User: The target is a TrmB family transcriptional regulator from Halobacteria: MSQQLLTRAANETKPEIPTELDSTSSKLVYLYLRASGSCTIDELQASLDMQKISLYPLLKSLSKKGLVEGEGETYHLAS

The starting antibody Fv, with each chain numbered sequentially, is: VH: QVQLVQSGAEVKKPGASVKVSCKASGYTFTDYYIHWVRQAPGQGLEWMGYIYPRRGRTKYNEKFRGKATMTSDTSASTAYMELSSLRSDDTAVYYCARKGLAGLAFAYWGQGTTVTVSS VL: DIVMTQSPSTLSASVGDRVTITCKASQDVYYLLAWYQQKPGKAPKLLISDATSLESGVPSRFSGSGSGTEFTLTISSLQPDDFATYFCQQFSSDPMTFGQGTKLEIK

Predicted structure:
């Protein structure tokens, strides 16, 4: 997903992207999980071209915020 | 509590194959990768690869591609690793392992399966 | 492949000693490093994850430090139960790789 897509979604008055997501990377991961259902960190790394060092703390932060849940090695949006 | 229980020791002749099992309990089997790690006598540990039971997806350390085949049976909560065309240097203890709850390190290990290849 | 090099290969120490084991990575692994203890005939036991995070149930005399390419495992006051081989492991890049091990012998 590109920065342009994330910026466009954030500028519309749609409440689908939580306002507490303040980085491009966190918005990208959130939107990807919404589209894909669930992914492992390896799947996110391959799909988003992001390193584990970036994804690991980002996923922990999203989980701490209650936006993402881990189910074993997979992550999905919290319901 | 999470448990990984492996099949018993095997003695094989060169050229044979062996299939090691790793039965998981105490968690949802399809939620975690099962990794395989080898330790030759008196040597360190080598990561061989993994299987993700939910999707049947595997990844192999290139060193073991063609030697090891990793599979799983979700109805039995069991992962398998088959070693083909055994040679004497395949003699080792083979472990299955699983990552911990909030980390990427191996928090859970099977007891190990000793495979001895001798003529 | 990222090569993990431990030093020393063998370490002899007395009960009560402070000991350190060093692990060096051939490439930056950030903080994505674990330490394991292994006793003869047994599976490895995870001690430290993420370079510094002590696993539940592991005695507080164990600690980890470092980041990037150089890491240490420290035992602040060596106990008889600590006789074992210790391995570091990086999980930053596949294939995941282990150090060759450090055998800790208690005098």
């Amino acid at each position: 997903m590109s920065q342009q897509l994330l910026t466009r979604a954030a500028n519309e008055t749609k409440p689908e992207i939580p306002t507490e997501l303040d980085s491009t990377s966190s918005k990208l991961v959130y939107l990807y999980l919404r589209a894909s259902g669930s992914c492992t960190i390896d799947e996110l790394q391959a799909s988003l071209d992001m390193q584990k060092i970036s994804l690991y703390p980002l996923l922990k932060s999203l989980s701490k915020k209650g936006l993402v849940e881990g189910e074993g090695e997979t992550y999905h949006l919290a319901s | 509590q999470v448990q990984l229980v492996q099949s018993g020791a095997e003695v094989k002749k060169p050229g044979a194959s062996v299939k090691v099992s790793c039965k998981a309990s105490g968690y949802t089997f399809t939620d975690y990768y099962i990794h395989w790690v080898r330790q030759a006598p008196g040597q360190g540990l080598e990561w061989m690869g993994y299987i993700y039971p939910r999707r049947g997806r595997t990844k192999y350390n290139e060193k073991f591609r063609g030697k090891a085949t990793m599979t799983s049976d979700t109805s039995a909560s069991t992962a398998y690793m088959e070693l083909s065309s055994l040679r004497s240097d395949d003699t080792a203890v083979y472990y299955c392992a699983r990552k911990g709850l909030a980390g990427l390190a191996f928090a859970y290990w099977g007891q190990g399966t000793t495979v001895t290849v001798s003529s | 492949d990222i090569v993990m090099t431990q030093s020393p290969s063998t370490l002899s120490a007395s009960v009560g000693d402070r000991v350190t084991i060093t692990c060096k990575a051939s490439q930056d692994v950030y903080y994505l490093l674990a330490w394991y203890q292994q006793k003869p005939g047994k599976a490895p036991k995870l001690l430290i994850s993420d370079a510094t995070s002590l696993e539940s149930g592991v005695p507080s005399r164990f600690s980890g430090s470092g980041s990037g390419t150089e890491f240490t495992l420290t035992i602040s006051s060596l106990q008889p139960d600590d006789f074992a081989t210790y391995f570091c492991q990086q999980f930053s890049s596949d294939p995941m790789t282990f150090g060759q091990g450090t055998k800790l012998e208690i005098k």

All structures and binding effects here are computed, not measured.

How would heavy Y32T+Y52L change the interaction with the target?

Expert: It is predicted to weaken it. CDR-H1 and CDR-H2 each lose an aromatic ring, perhaps costing packing surface, but neither this variant nor the start has a reliable pose to confirm that.

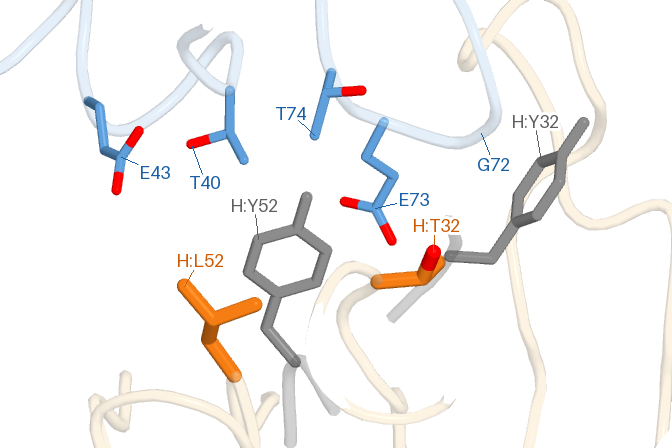
Heavy Y32T+Y52L is shown with old side chains in gray, new ones in orange, and target T40, E43, G72, E73 and T74 in blue. Only one of the repeated predictions is pictured each time, with dashes for its possible hydrogen bonds; the discussion ignores those that don't recur across predictions.

User: Which direction does affinity move with light Y31F+D94Y?

Expert: Downward, in the prediction. CDR-L1 loses a hydroxyl and CDR-L3 trades a negative charge for a ring. With the pose uncertain, neither change can be tied to a contact.

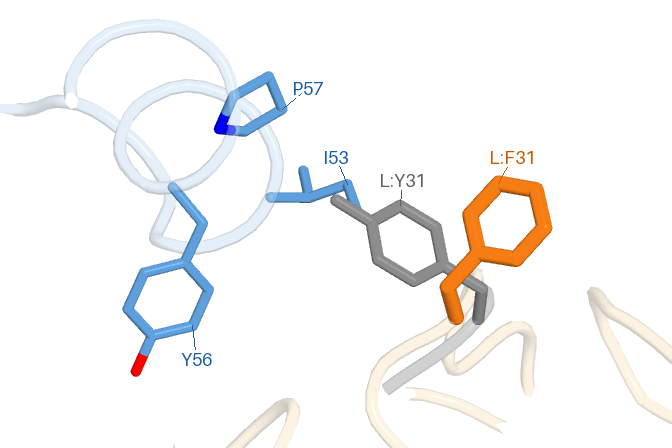
Light Y31F is shown with target I53, Y56 and P57.

User: Should I expect heavy R54T to boost binding?

Expert: No, expect a decline. A long, positive side chain in CDR-H2 becomes short and neutral, though no dependable contacts show whether reach or charge matters.

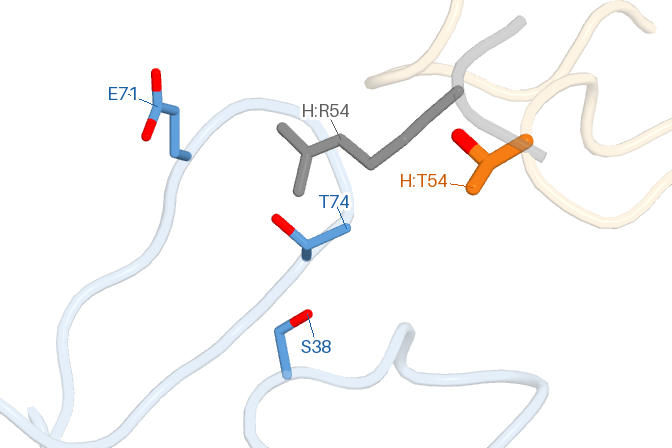
Heavy R54T appears with target S38, E71 and T74.

User: Is binding stronger or weaker with heavy Y32D+A102G?

Expert: Weaker, as modelled. An acid replaces the CDR-H1 ring, and glycine may loosen CDR-H3. Either could be responsible, and the pose remains unresolved.

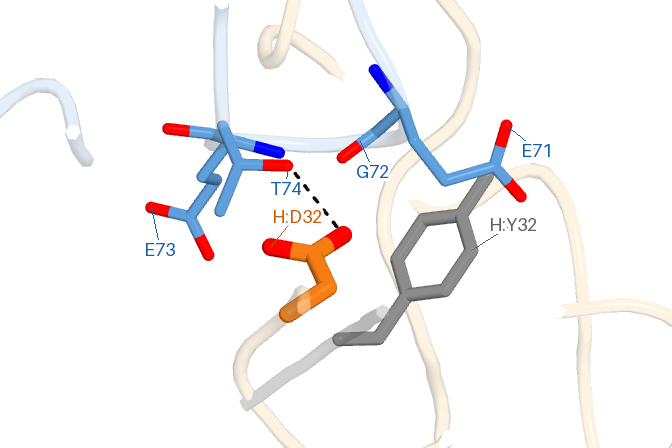
Heavy Y32D is shown with target E71, G72, E73 and T74.

User: How would heavy Y32H + light Y30W affect the interaction?

Expert: It would likely weaken it, although both CDR1 positions stay aromatic. Every replacement of heavy Y32 so far fares worse, hinting that tyrosine suits it, but each comes with a second substitution.

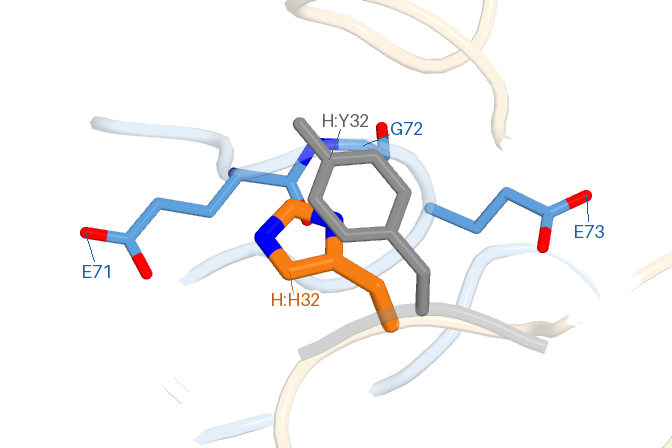
Heavy Y32H appears with target E71, G72 and E73.

User: Which way does affinity go with heavy R54Y?

Expert: Predicted affinity falls. Tyrosine retains bulk without the charge, so size alone seems unable to replace arginine in this design.

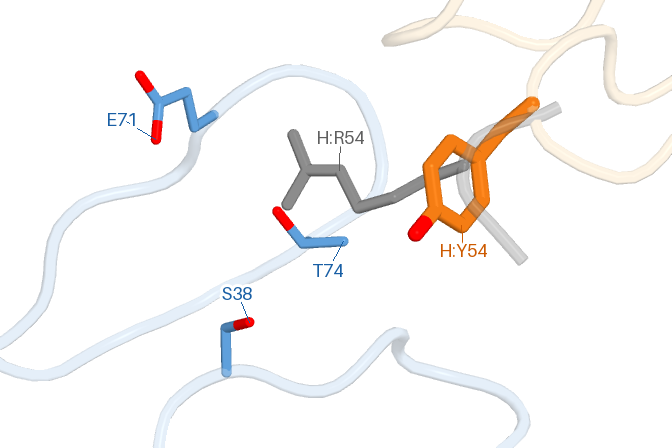
Heavy R54Y is shown with target S38, E71 and T74.

User: Should heavy R54N improve binding?

Expert: No, a decline is expected. Asparagine, threonine and tyrosine all remove the positive charge, a plausible common cause, though no trustworthy pose identifies a partner for it.

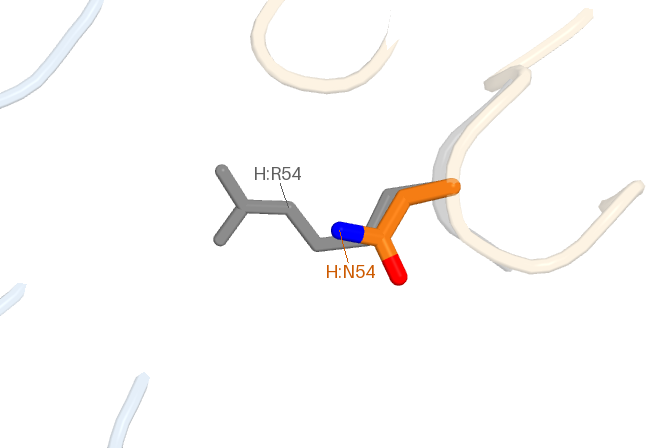
Heavy R54N is shown with the old binder overlaid on the new pose and no target residue near enough to draw.

User: Pick the word for binding with heavy Y33R: stronger or weaker?

Expert: Weaker, by prediction. A flat CDR-H1 ring gives way to a flexible cation, and the geometry is too uncertain to explain the loss. The start remains the working design.

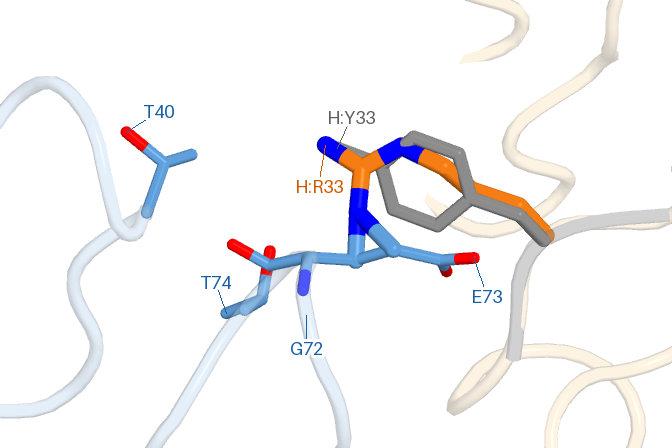
Heavy Y33R appears with target T40, G72, E73 and T74, the old binder overlaid on the new pose.

User: What would heavy A102L do to the interaction?

Expert: It is predicted to strengthen it greatly, and this becomes the working design. The complex now has a credible pose, in which heavy L102 in CDR-H3 only grazes target Y56 and K60. Such faint contact doesn't explain so large a gain. The bigger hydrophobic side chain may help the loop settle against the target.

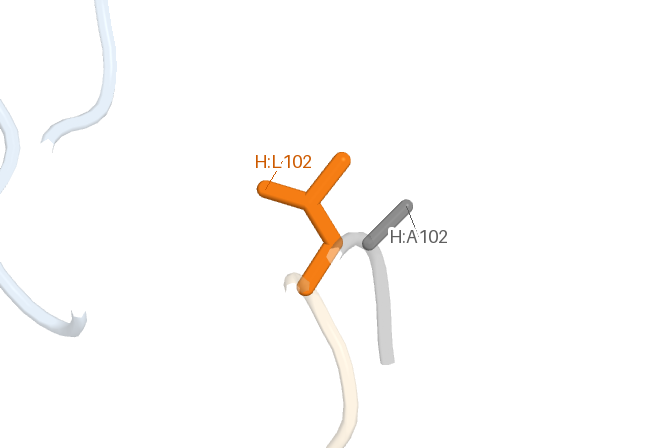
Heavy A102L is shown with no target residue close enough to draw.

User: Where does affinity move with heavy R57G+G103A?

Expert: Upward, as computed, and both substitutions are carried forward. Heavy position 57 in CDR-H2 gives up its packing and salt bridge with target E43, while heavy A103 brushes target Y56 as the glycine does.

Elsewhere, heavy Y50 gains packing and a hydrogen bond with target D42, and heavy K99 hydrogen-bonds to target Y56. Light Y31 loses its packing against target I53 and Y56, as does light L32 against target K52. The benefit may come from this shift toward the heavy chain, but neither substitution can be credited alone.

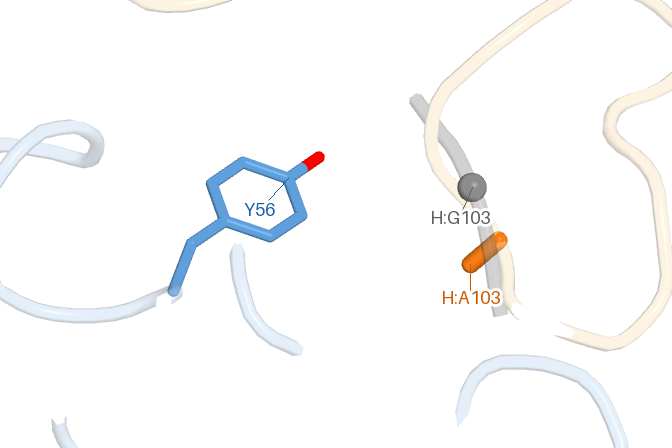
Heavy G103A is shown with target Y56.

User: Should I expect a boost from heavy Y33A + light S92D?

Expert: No, expect a steep decline. In the working design, heavy Y33 hydrogen-bonds to target T40 and lies against T40, D42 and E73, while light S92 in CDR-L3 rests on target I53. The variant has no reliable pose. Removing the ring or placing a charge beside isoleucine could each hurt, and this round cannot separate them.

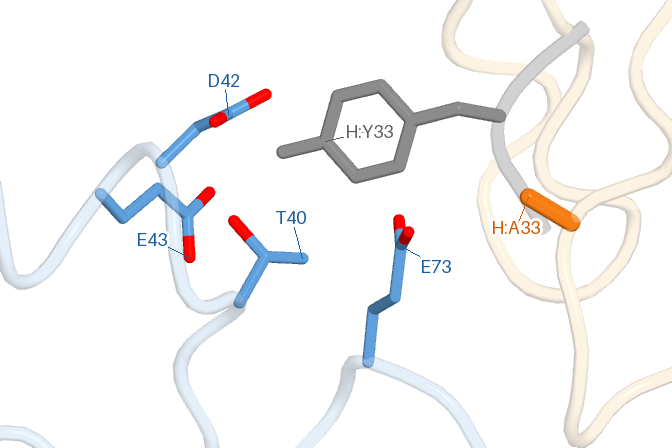
Heavy Y33A appears with target T40, D42, E43 and E73.

User: Stronger or weaker with heavy Y33A alone?

Expert: Much weaker, in the prediction, and the pose again becomes uncertain. A methyl group can neither hydrogen-bond to target T40 nor cover the surface across target D42 and E73. This substitution is enough for a large loss, suggesting that the tyrosine is an anchor.

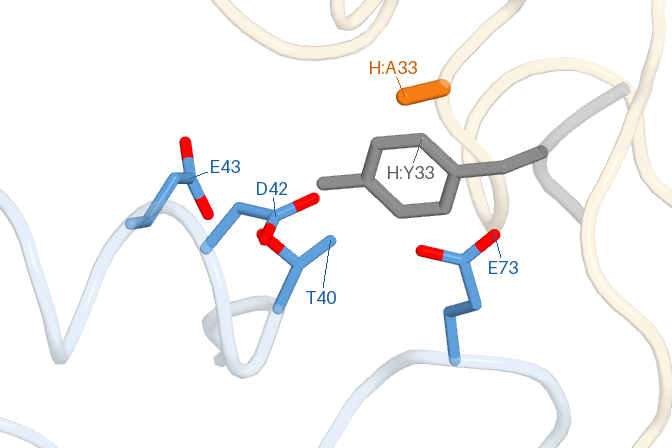
Heavy Y33A is shown with target T40, D42, E43 and E73.

User: How would heavy G57T + light F91T change the interaction?

Expert: It is predicted to strengthen it, and both join the working design. Heavy position 57 has no lasting target contact before or after. In CDR-L3, light F91 presses against target Y56, whereas the smaller threonine just skims target K52.

Heavy K99 gains packing with target E73, and heavy L101 with target E71 and G72. The hydrogen bonds from heavy Y50 to target D42 and from heavy K99 to target Y56 disappear. Removing the ring may let CDR-H3 fit closer to the target loop, though the two substitutions aren't tested separately.

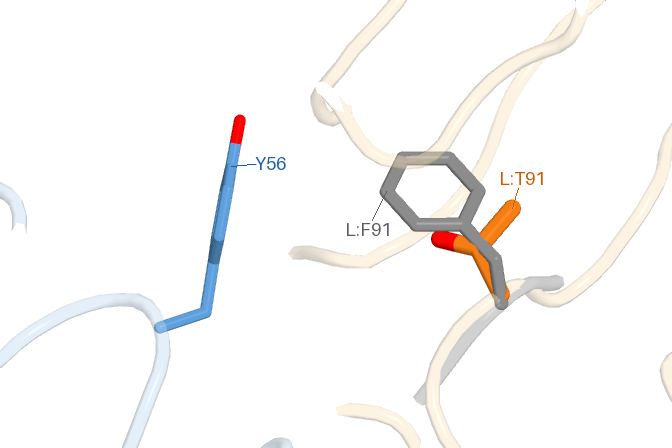
Light F91T is shown with target Y56.

User: Which direction does affinity take with heavy R54F?

Expert: Predicted affinity stays about the same, so the working design keeps arginine. Heavy R54 only brushes target T74, and phenylalanine makes no sustained contact. The position looks peripheral in this design, despite the losses when it is replaced in the starting one.

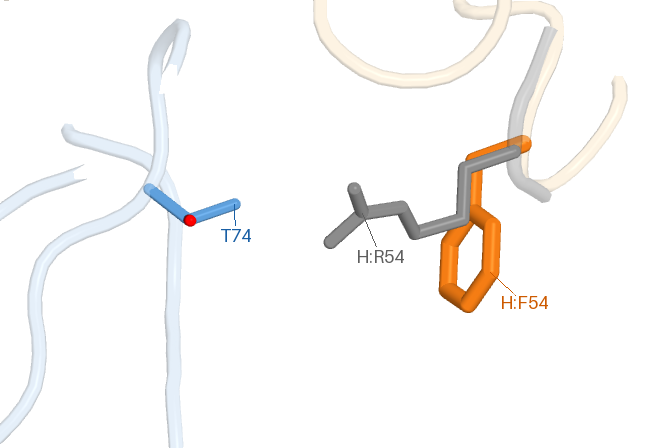
Heavy R54F appears with target T74.

User: Is heavy Y50K+A103Y likely to boost binding?

Expert: No, expect a large drop. Heavy Y50 in CDR-H2 rests against target D42. Lysine forms a salt bridge there but also sits near the positive target K52, so repulsion and lost ring packing may outweigh the attraction.

Heavy Y103 loses alanine's faint contact with target Y56, and its bulk may disturb CDR-H3: heavy L101 stops packing against target E71 and G72, and heavy L102 against target G70. New contacts from heavy D31 to target E71 and from heavy R55 to the target S38 backbone apparently don't compensate.

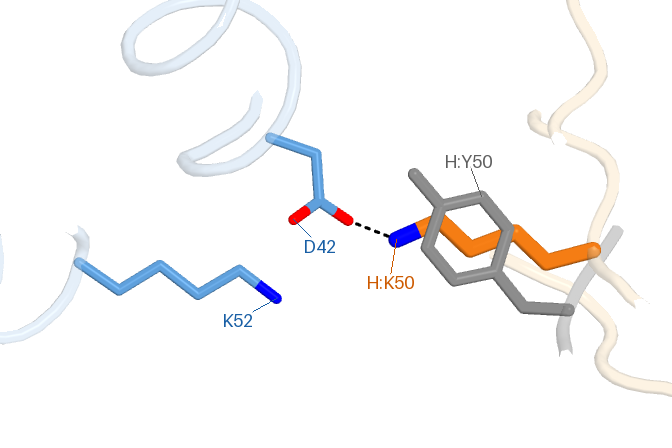
Heavy Y50K is shown with target D42 and K52.

User: Which word fits binding with light Y31F+S92D: stronger or weaker?

Expert: Weaker, as modelled. Without its hydroxyl, the ring at light position 31 shifts from target Y56 and P57 to I53 and Y56. Light D92, like serine, only grazes target K52 and I53, gaining no salt bridge.

Heavy R55 picks up a hydrogen bond to the target S38 backbone, but heavy L102 loses its backbone bond with target G72. Packing also lapses between heavy Y50 and target D42, and between heavy L101 and target E71. These indirect losses may explain the decline.

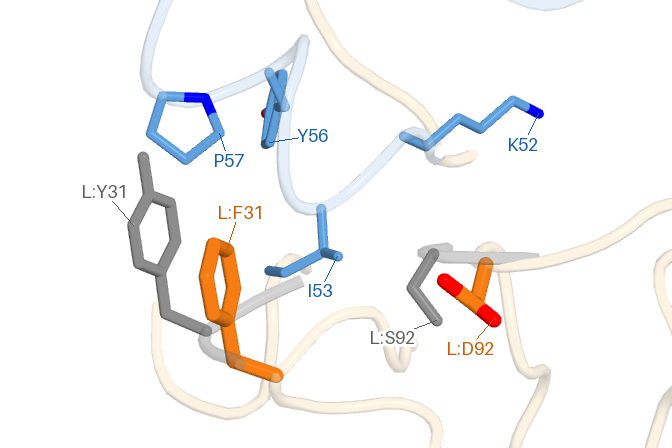
Light Y31F+S92D appears with target K52, I53, Y56 and P57.

User: How would heavy Y50R alter the interaction?

Expert: It is predicted to weaken it sharply. Like lysine, arginine replaces ring packing on target D42 with a salt bridge while bringing positive charge near target K52.

Heavy Y33 trades its packing on target D42 for a hydrogen bond, and heavy R55 stops packing against target E43. Light Y31 and D50 gain contacts with target K60, and heavy K99 no longer sits near target K52, yet these changes don't rescue it. A neutral ring seems to suit this spot between opposite charges better than a cation.

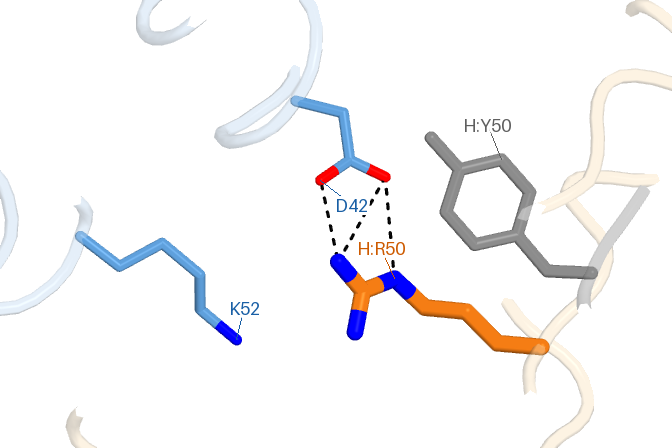
Heavy Y50R is shown with target D42 and K52.

User: Which design ranks best overall?

Expert: The one with heavy R57T+A102L+G103A and light F91T, predicted to bind far better than the start: VH: QVQLVQSGAEVKKPGASVKVSCKASGYTFTDYYIHWVRQAPGQGLEWMGYIYPRRGTTKYNEKFRGKATMTSDTSASTAYMELSSLRSDDTAVYYCARKGLLALAFAYWGQGTTVTVSS VL: DIVMTQSPSTLSASVGDRVTITCKASQDVYYLLAWYQQKPGKAPKLLISDATSLESGVPSRFSGSGSGTEFTLTISSLQPDDFATYFCQQTSSDPMTFGQGTKLEIK

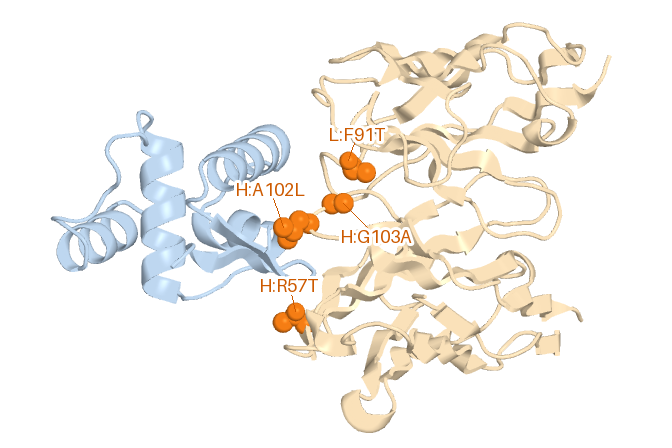
The whole complex is shown with the target pale blue, the binder pale orange, and side chains that differ from the start as orange spheres.

User: What does this target want from a binder?

Expert: The predictions favor tyrosines at heavy 33 and 50, covering target T40, D42 and E73 between them. They also favor leucine at heavy 102, which in the best design nestles against target G70, E73 and Y75 and pairs backbones with G72.

Other preferences rest on modelled contacts or paired substitutions. Heavy Y32 and L101 add packing around target G72, while heavy L104 and light Y30, Y31 and L32 offer aliphatic and aromatic surface to the helix bearing target I53, Y56 and P57. Salt bridges join heavy R55 to target E43, heavy K99 to target D42, and light D94 to target K52. Small residues appear suitable at heavy 57, heavy 103 and light 91.

The predictions argue against stripping the ring from heavy 33, putting a positive charge at heavy 50, or loosening the hold of CDR-H3 on target G70 to E73. A new salt bridge is no sure gain when it displaces a ring and lands beside a like charge.